The target is a MerR family transcriptional regulator from Alphaproteobacteria.

Target sequence: MRESDVVRTVEGLKRAELRRWVAAGWITPQRRDGETRFRQIDVARLSMIVQIRRDMRIAEDSMPLVLSLVDQVYGLRNELRHLAEAIEAQPEPVRRAITEHRRNRK

Starting binder sequence: MPSLAEKLARLLSRHFGAPIERREGERDGYRYIELTFPDTETDYNYRVLLFEAKDPNKLAGIAIVVDPR

Here is the predicted structure of the unmutated complex.
């Protein structure tokens, strides 16, 4: 998806804002054949940024911190999902030992 | 009027579901909001701590801790 397609698709997004956010590192689109291309995940992130700015009136200089928080939470959710899958693949005695260790941590 | 920490607490609740617990406290001179979210796929919780700066429009820091339920 090219820049013009993104601006048309994401309601409330202006081209100048999109370029500024890419330059600031809020969005990291792909570079292909000298062109900037946006994946579906990039479009979803842009929609989130527009919604946050519209609904919460967060100062521009605070947005990198906000986005870092969101990224960290999503990253941890993904790691928890991978951990859970690895635990479910273990034999029952190993799974039980893991559960007892978690209950004993304080 | 709401601090950035409060705005982020609302954002997290919106994107990741309502927290099962909210606490407020102080550490090293910074007030904080702590939100506990259950993971839907595991028996873990993730706790997000939002440390308030003196400027209500800024944060002093963020910590994320993963604990078993």
């Amino acid at each position: 998806m090219r820049e013009s397609d993104v601006v048309r698709t994401v309601e409330g997004l202006k081209r100048a804002e999109l370029r500024r956010w890419v330059a600031a590192g809020w969005i990291t689109p792909q570079r292909r054949d000298g062109e900037t291309r946006f994946r579906q995940i990039d479009v979803a992130r842009l929609s989130m940024i527009v919604q946050i700015r519209r609904d919460m009136r967060i100062a521009e200089d605070s947005m990198p911190l906000v986005l870092s928080l969101v990224d960290q939470v999503y990253g941890l959710r993904n790691e928890l999902r991978h951990l859970a899958e690895a635990i479910e693949a273990q034999p029952e005695p190993v799974r039980r030992a893991i559960t007892e260790h978690r209950r004993n941590r304080k | 009027m709401p601090s950035l920490a409060e705005k982020l607490a609302r954002l997290l609740s919106r994107h990741f579901g309502a927290p099962i617990e909210r606490r407020e406290g102080e550490r090293d001179g910074y007030r904080y909001i702590e939100l506990t979210f259950p993971d839907t796929e595991t028996d873990y919780n993730y706790r997000v701590l939002l440390f308030e700066a003196k400027d209500p429009n800024k944060l002093a820091g963020i910590a994320i801790v993963v604990d078993p339920r």

All structures and binding effects described here were computed by a prediction model, not measured in a laboratory.

## Variant 1

Together, the binder substitutions Arg10→Ile, Asp39→Glu and Thr42→Ser were predicted to be highly beneficial for binding. The starting design had no reliable placement on the target. Now Ile10, in the binder's helix, lay against target Met56, strand residue Glu39 against target Arg77 and Leu80, and loop residue Ser42 against Leu80. No substitution could be credited alone, but all three were carried forward as the running best.

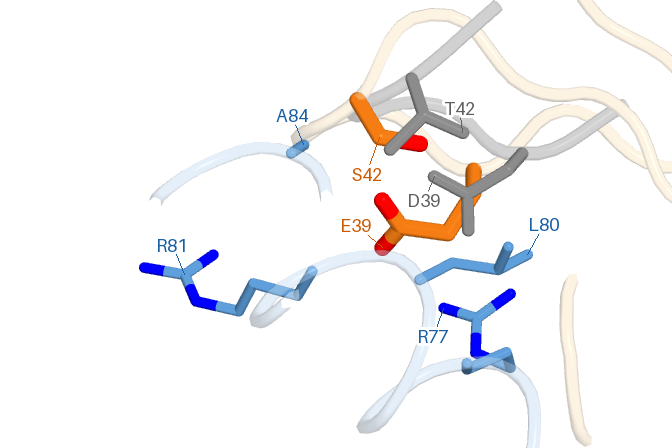
Asp39→Glu and Thr42→Ser near target Arg77, Leu80, Arg81 and Ala84, with old side chains gray, new ones orange and target residues blue. Each close-up shows one of several predicted models, with close polar atoms joined by dashes; the text goes by what most predictions agree on, which may be fewer bonds.

## Variant 2

Predicted affinity after Glu41→Leu was reduced. Leucine in this binder loop still rested on target Arg81 but could not form the glutamate's salt bridge. That pairing probably mattered, since a new bridge from binder Glu39 to target Arg77 did not compensate. Glu41 stayed.

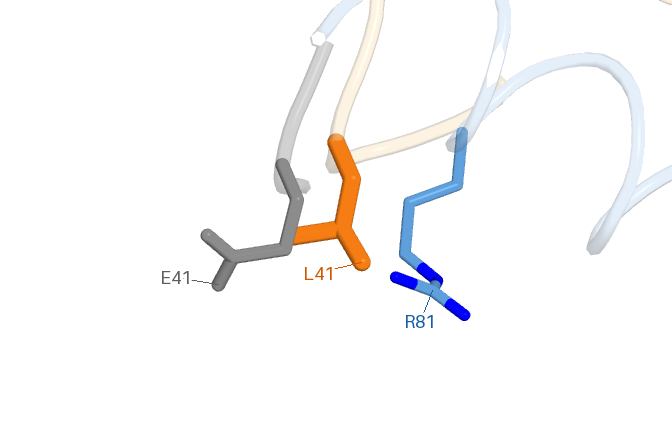
Glu41→Leu beside target Arg81.

## Variant 3

Val48→Tyr was modeled next, and it appeared to impair binding severely. The valine, on the binder's third strand, had only grazed target Leu69 and Val73. With tyrosine, no dependable complex emerged, suggesting too little room for a large polar ring. Val48 was retained.

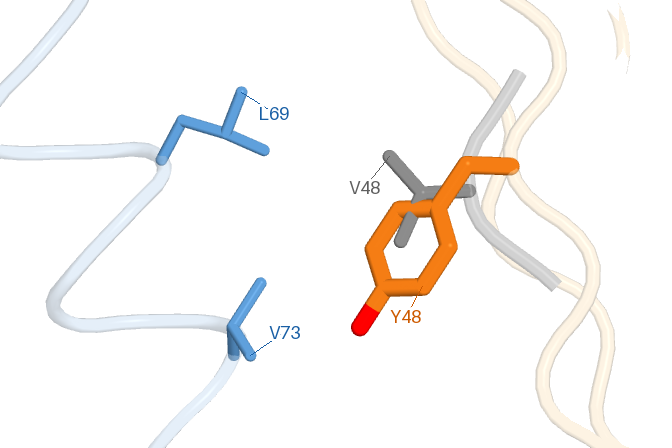
Val48→Tyr with target Leu69 and Val73.

## Variant 4

Following Met1→Asp, predicted binding was enhanced. The binder's N-terminal methionine had no consistent partner, whereas aspartate came just within reach of target Arg57. Attraction between opposite charges may explain the gain, though the contact was light. This became the running best.

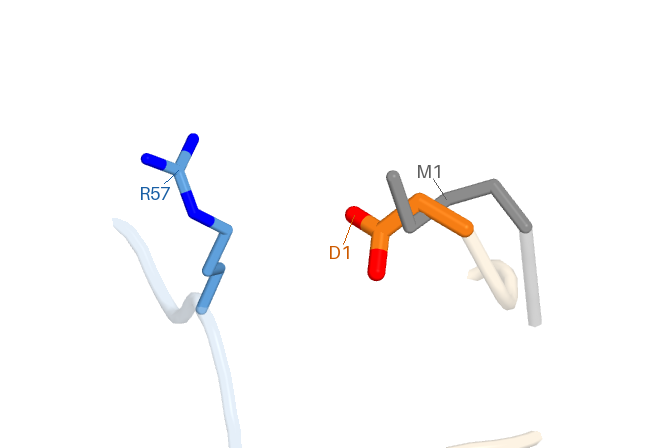
Met1→Asp near target Arg57.

## Variant 5

For binding, Phe16→Ala, Glu39→Met and Tyr46→Phe together were predicted to be very harmful. Binder Phe16 had covered target Val73, Tyr74 and Arg77, a patch alanine could hardly reach. Met39 kept only target Leu80, and Phe46, lacking the hydroxyl, lost both its hydrogen bond and its packing with Arg77. All three weakened contact with that arginine, a plausible shared cause. None was kept.

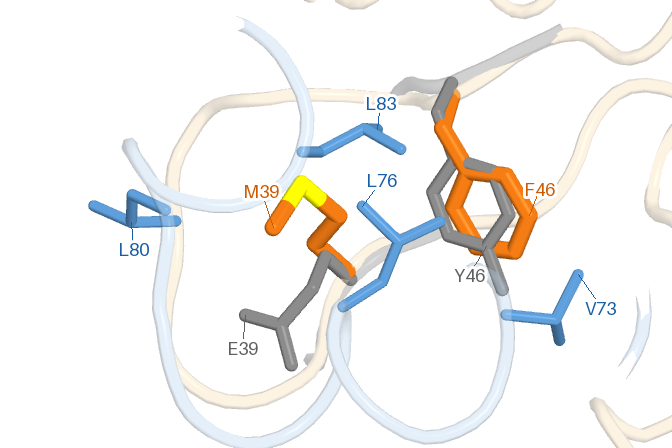
Tyr46→Phe and Glu39→Met with target Val73, Leu76, Leu80 and Leu83, the old binder overlaid on the new pose.

## Variant 6

Predicted affinity fell after Ile10→Leu, Tyr46→Trp and Ile62→Glu. Binder Leu10 preserved the contact with target Met56. Trp46 covered the same residues as tyrosine but made no hydrogen bond to target Arg77. On the fourth strand, Glu62 put a charge where isoleucine had nestled against target Leu65 and Leu69, and that contact faded. Either loss could have contributed, and the variant was dropped.

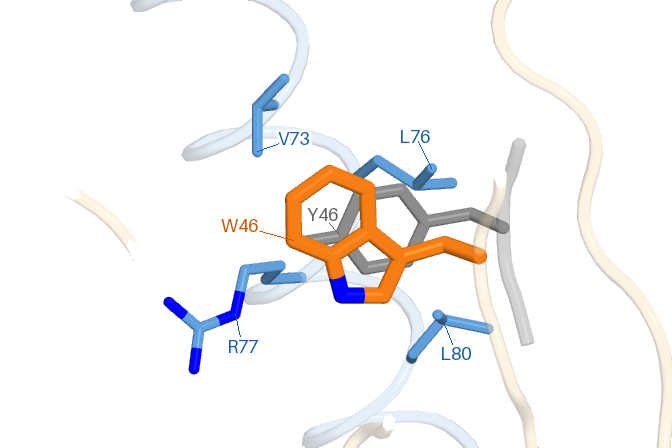
Tyr46→Trp with target Val73, Leu76, Arg77 and Leu80.

## Variant 7

In the model, Pro38→Ala appeared to leave binding essentially unaffected. Both residues, on the binder's second strand, merely brushed target Arg77, so little was at stake. The running best kept proline.

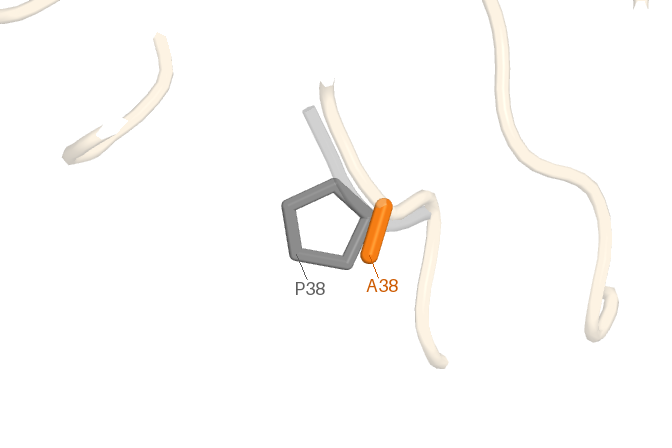
Pro38→Ala, with no target residue close enough to draw.

## Variant 8

Following Ser13→Pro, Pro38→Ala and Val48→Ile, predicted binding was about the same. Binder position 13 had no stable target contact either way, and Ala38 drifted from target Arg77. Ile48 sat more firmly on target Val73 than valine had, without net benefit. The running best stood.

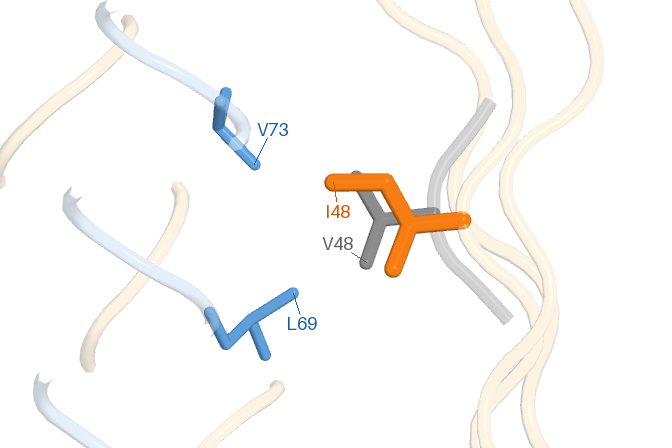
Val48→Ile beside target Leu69 and Val73.

## Variant 9

For binding, Asp43→Gly was predicted to be inconsequential. Glycine removed a salt bridge between the binder's third strand and target Arg102, and binder Arg14 also lost its bridge to target Asp55. These pairs may have been dispensable, or offset by new packing of binder Leu11 on target Met56 and binder Val66 on target Leu80. Asp43 remained for now.

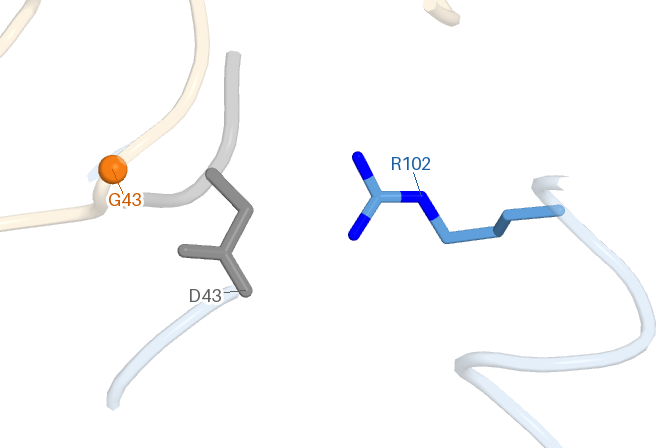
Asp43→Gly near target Arg102.

## Variant 10

Predicted affinity after Leu11→Val, Arg14→Gln and Ile64→His was lower. In the binder's helix, Val11 still reached target Ile52, while Gln14 gave up the salt bridge to target Asp55. His64, on the fourth strand, exchanged light, mostly hydrophobic contacts for a hydrogen bond to target Gln72. Binder Leu4, Tyr44 and Ile62 each lost a packing partner, so a looser nonpolar fit may have been the cost. The set was discarded.

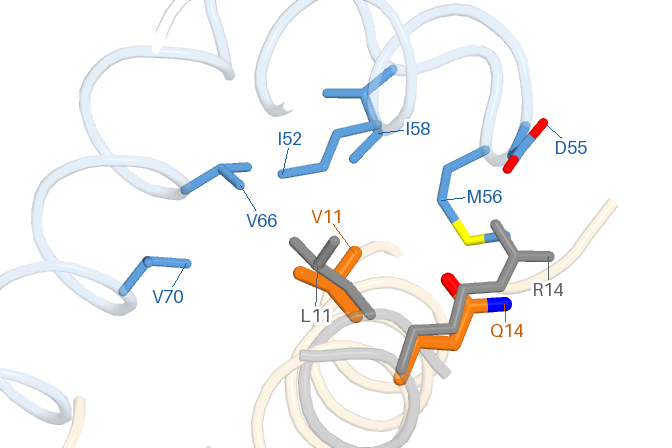
Leu11→Val and Arg14→Gln among target Ile52, Asp55, Met56, Ile58, Val66 and Val70.

## Variant 11

Modeled together, Ile10→Ser, His15→Met and Asp43→Phe appeared to make little difference to binding. Binder Ser10 nearly lost touch with target Met56. Position 15, in the same helix, switched from target Met48 to Val70 and Tyr74, and Phe43 replaced the salt bridge with packing on target Ile87, Ile98 and Arg102. Gains and losses may have canceled, and nothing was carried forward.

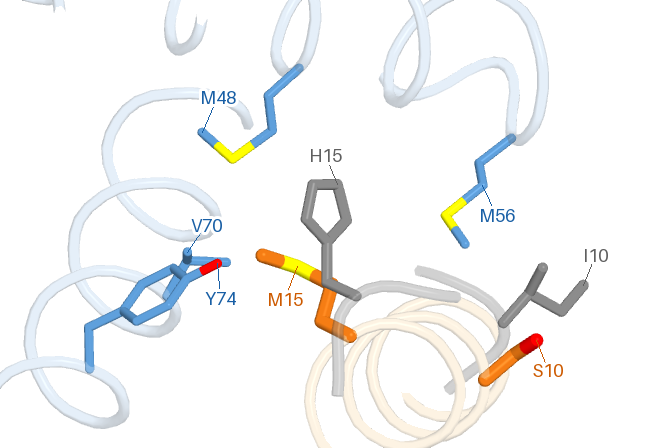
His15→Met and Ile10→Ser with target Met48, Met56, Val70 and Tyr74.

## Variant 12

Following Lys7→Arg, Ile10→Phe and Tyr46→Phe, predicted binding was sharply reduced. Both new residues in the binder's helix still lay on target Met56, although position 7 now hydrogen-bonded to the backbone of Met56 instead of Arg57. Phe46 traded target Val73 for Leu80 and lost the hydrogen bond to Arg77. A third decline involving Tyr46 pointed to its hydroxyl, though it was never replaced alone. The running best was unchanged.

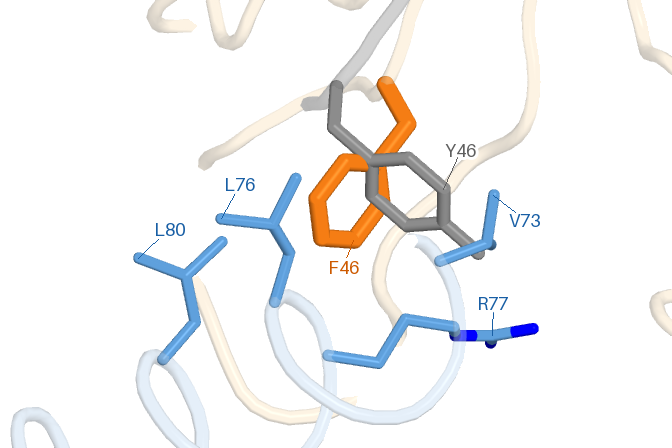
Tyr46→Phe with target Val73, Leu76, Arg77 and Leu80.

## Variant 13

For binding, the combination of Glu39→Ser, Glu41→Asp and Leu50→Tyr was predicted to be strongly detrimental. Binder Ser39 lost target Arg77 and scarcely met Leu80. Asp41 kept its charge but lost the salt bridge to target Arg81, suggesting that glutamate's extra length mattered. Tyr50, on the third strand, gave up a faint contact with target Leu69. None was adopted.

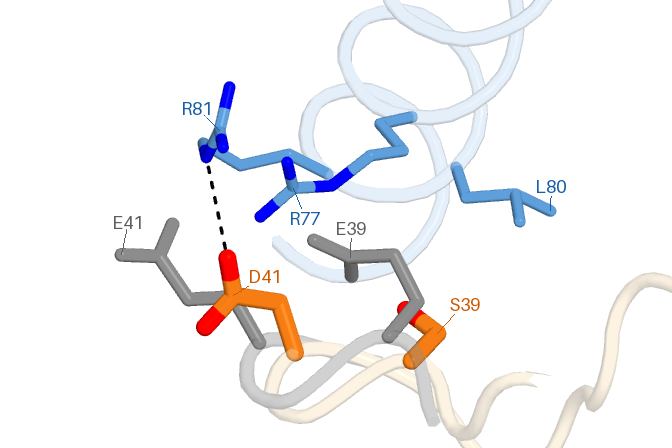
Glu41→Asp and Glu39→Ser facing target Arg77, Leu80 and Arg81.

## Variant 14

Predicted affinity after Pro38→Arg, Asp43→Asn and Lys58→Ala was practically unchanged. Binder Arg38 stayed marginal to target Arg77, while Asn43 and loop residue Ala58 gave up salt bridges to target Arg102 and Asp61, respectively. Neither pair seemed essential, although a new bridge from binder Asp1 to target Arg57 may have compensated. The running best held.

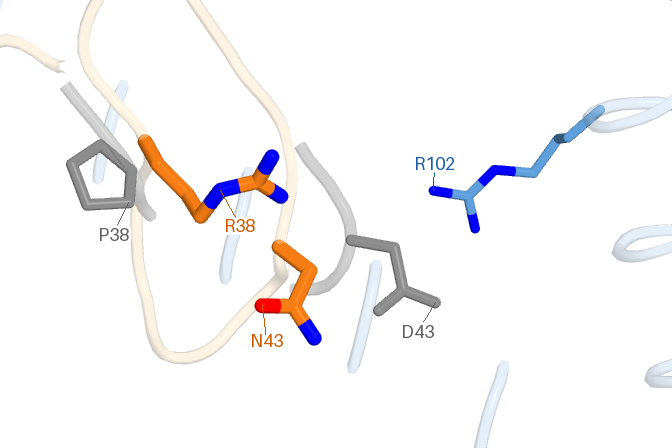
Asp43→Asn and Pro38→Arg, shown with target Arg102.

## Variant 15

Asp1→Leu, Glu39→Arg and Asp43→Gly were modeled together and appeared to impair binding. Binder Leu1 lost touch with target Arg57, and Arg39 left target Arg77 and Leu80, plausibly repelled by the nearby arginines. Gly43 reached target Arg102 through a backbone hydrogen bond. Since that glycine had been neutral alone, the other two substitutions were likelier causes. The variant was set aside.

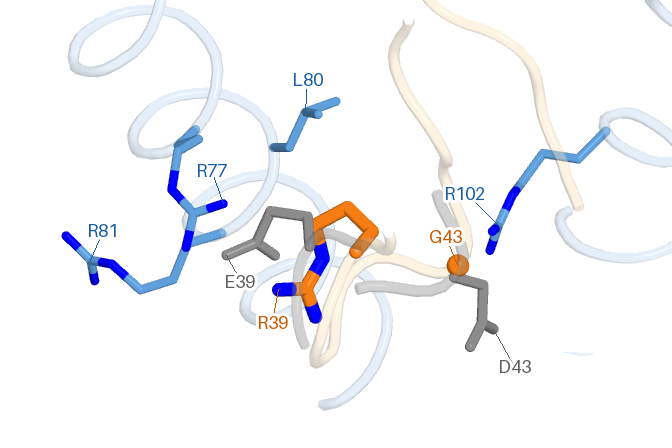
Glu39→Arg and Asp43→Gly with target Arg77, Leu80, Arg81 and Arg102.

## Variant 16

Following Val48→Ile alone, predicted binding was essentially unaltered. Like valine, the binder's isoleucine only skimmed target Leu69 and Val73. The site apparently accepted one extra carbon, though not a tyrosine ring. Val48 stayed.

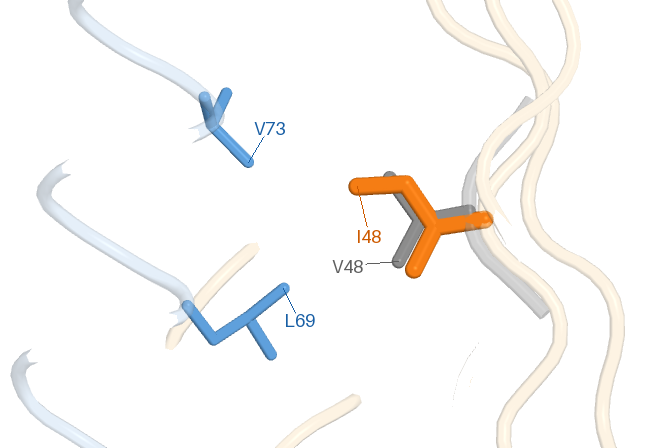
Val48→Ile near target Leu69 and Val73.

## Variant 17

For binding, Arg14→Tyr, His15→Glu and Asp43→Glu were predicted to be of little consequence. Binder Tyr14 lost the bridge to target Asp55 and found no new partner. Glu15 exchanged packing on target Met48 for a hydrogen bond to Tyr74, and Glu43 preserved the bridge to target Arg102. Arg14's salt bridge again looked expendable. None was carried forward.

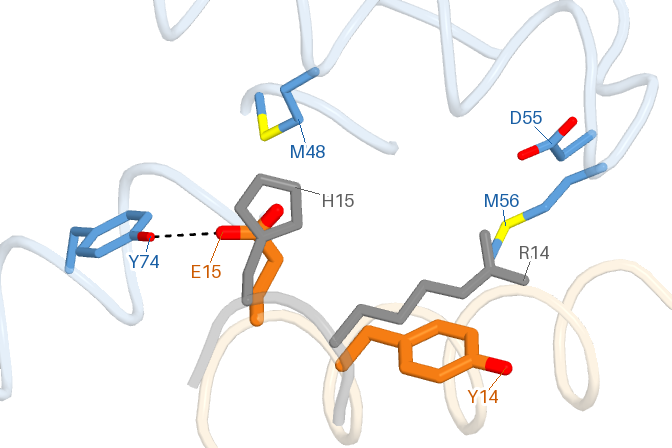
His15→Glu and Arg14→Tyr with target Met48, Asp55, Met56 and Tyr74.

## Variant 18

Predicted affinity improved after His15→Leu, Asp43→Gly and Val65→Ile. Binder Leu15 kept histidine's contact with target Met48 and added Val70, a good match for an aliphatic side chain. Gly43 shed the bridge to target Arg102, and fourth-strand position 65 had no lasting target contact before or after. Leu15 was therefore the likeliest contributor, though it was not isolated. All three entered the running best.

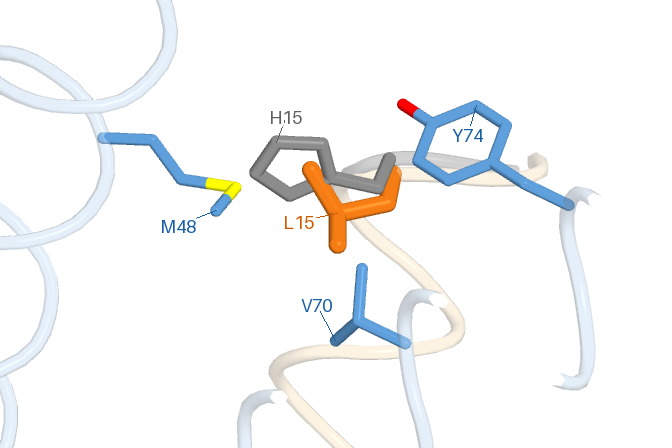
His15→Leu among target Met48, Val70 and Tyr74.

## The final design

Variant 18 was the best overall, with a confidently modeled interface and far better predicted binding than the start. It carried Met1→Asp, Arg10→Ile, His15→Leu, Asp39→Glu, Thr42→Ser, Asp43→Gly and Val65→Ile.

Final binder sequence: DPSLAEKLAILLSRLFGAPIERREGERDGYRYIELTFPETESGYNYRVLLFEAKDPNKLAGIAIIVDPR

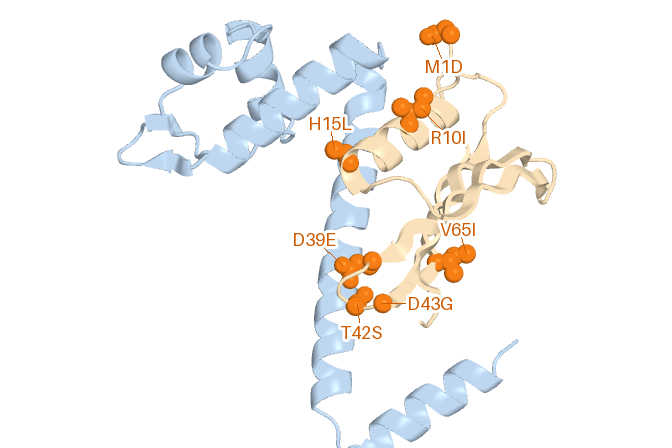
The final complex, with the target pale blue, the binder pale orange and side chains that differ from the start as orange spheres.

## What the predictions favor

The predictions favored a largely hydrophobic face on the binder's helix: Ile10 and Leu11 on target Met56, Leu8 and Leu12 on target Leu69, Leu15 between target Met48 and Val70, and Phe16 over target Val73, Tyr74 and Arg77. Binder Lys7 added hydrogen bonds to the target backbone. From the strands, binder Tyr44, Ile62 and Val66 covered the target's leucines, and Tyr46 combined ring packing with a hydrogen bond to target Arg77.

Acidic residues suited target Arg57 and Arg81. In the final model, binder Asp1 paired with the former, and Glu39 and Glu41 both paired with the latter. Salt bridges from binder positions 14, 43 and 58 seemed optional, and position 38 was tolerant.

The clearest things to avoid, each predicted to hurt on its own, were tyrosine at binder position 48, where valine or isoleucine fit, and leucine in place of Glu41. Combined substitutions also argued, less directly, against replacing Tyr46 or Glu39, shortening Glu41 or Phe16, and putting a charge at position 62.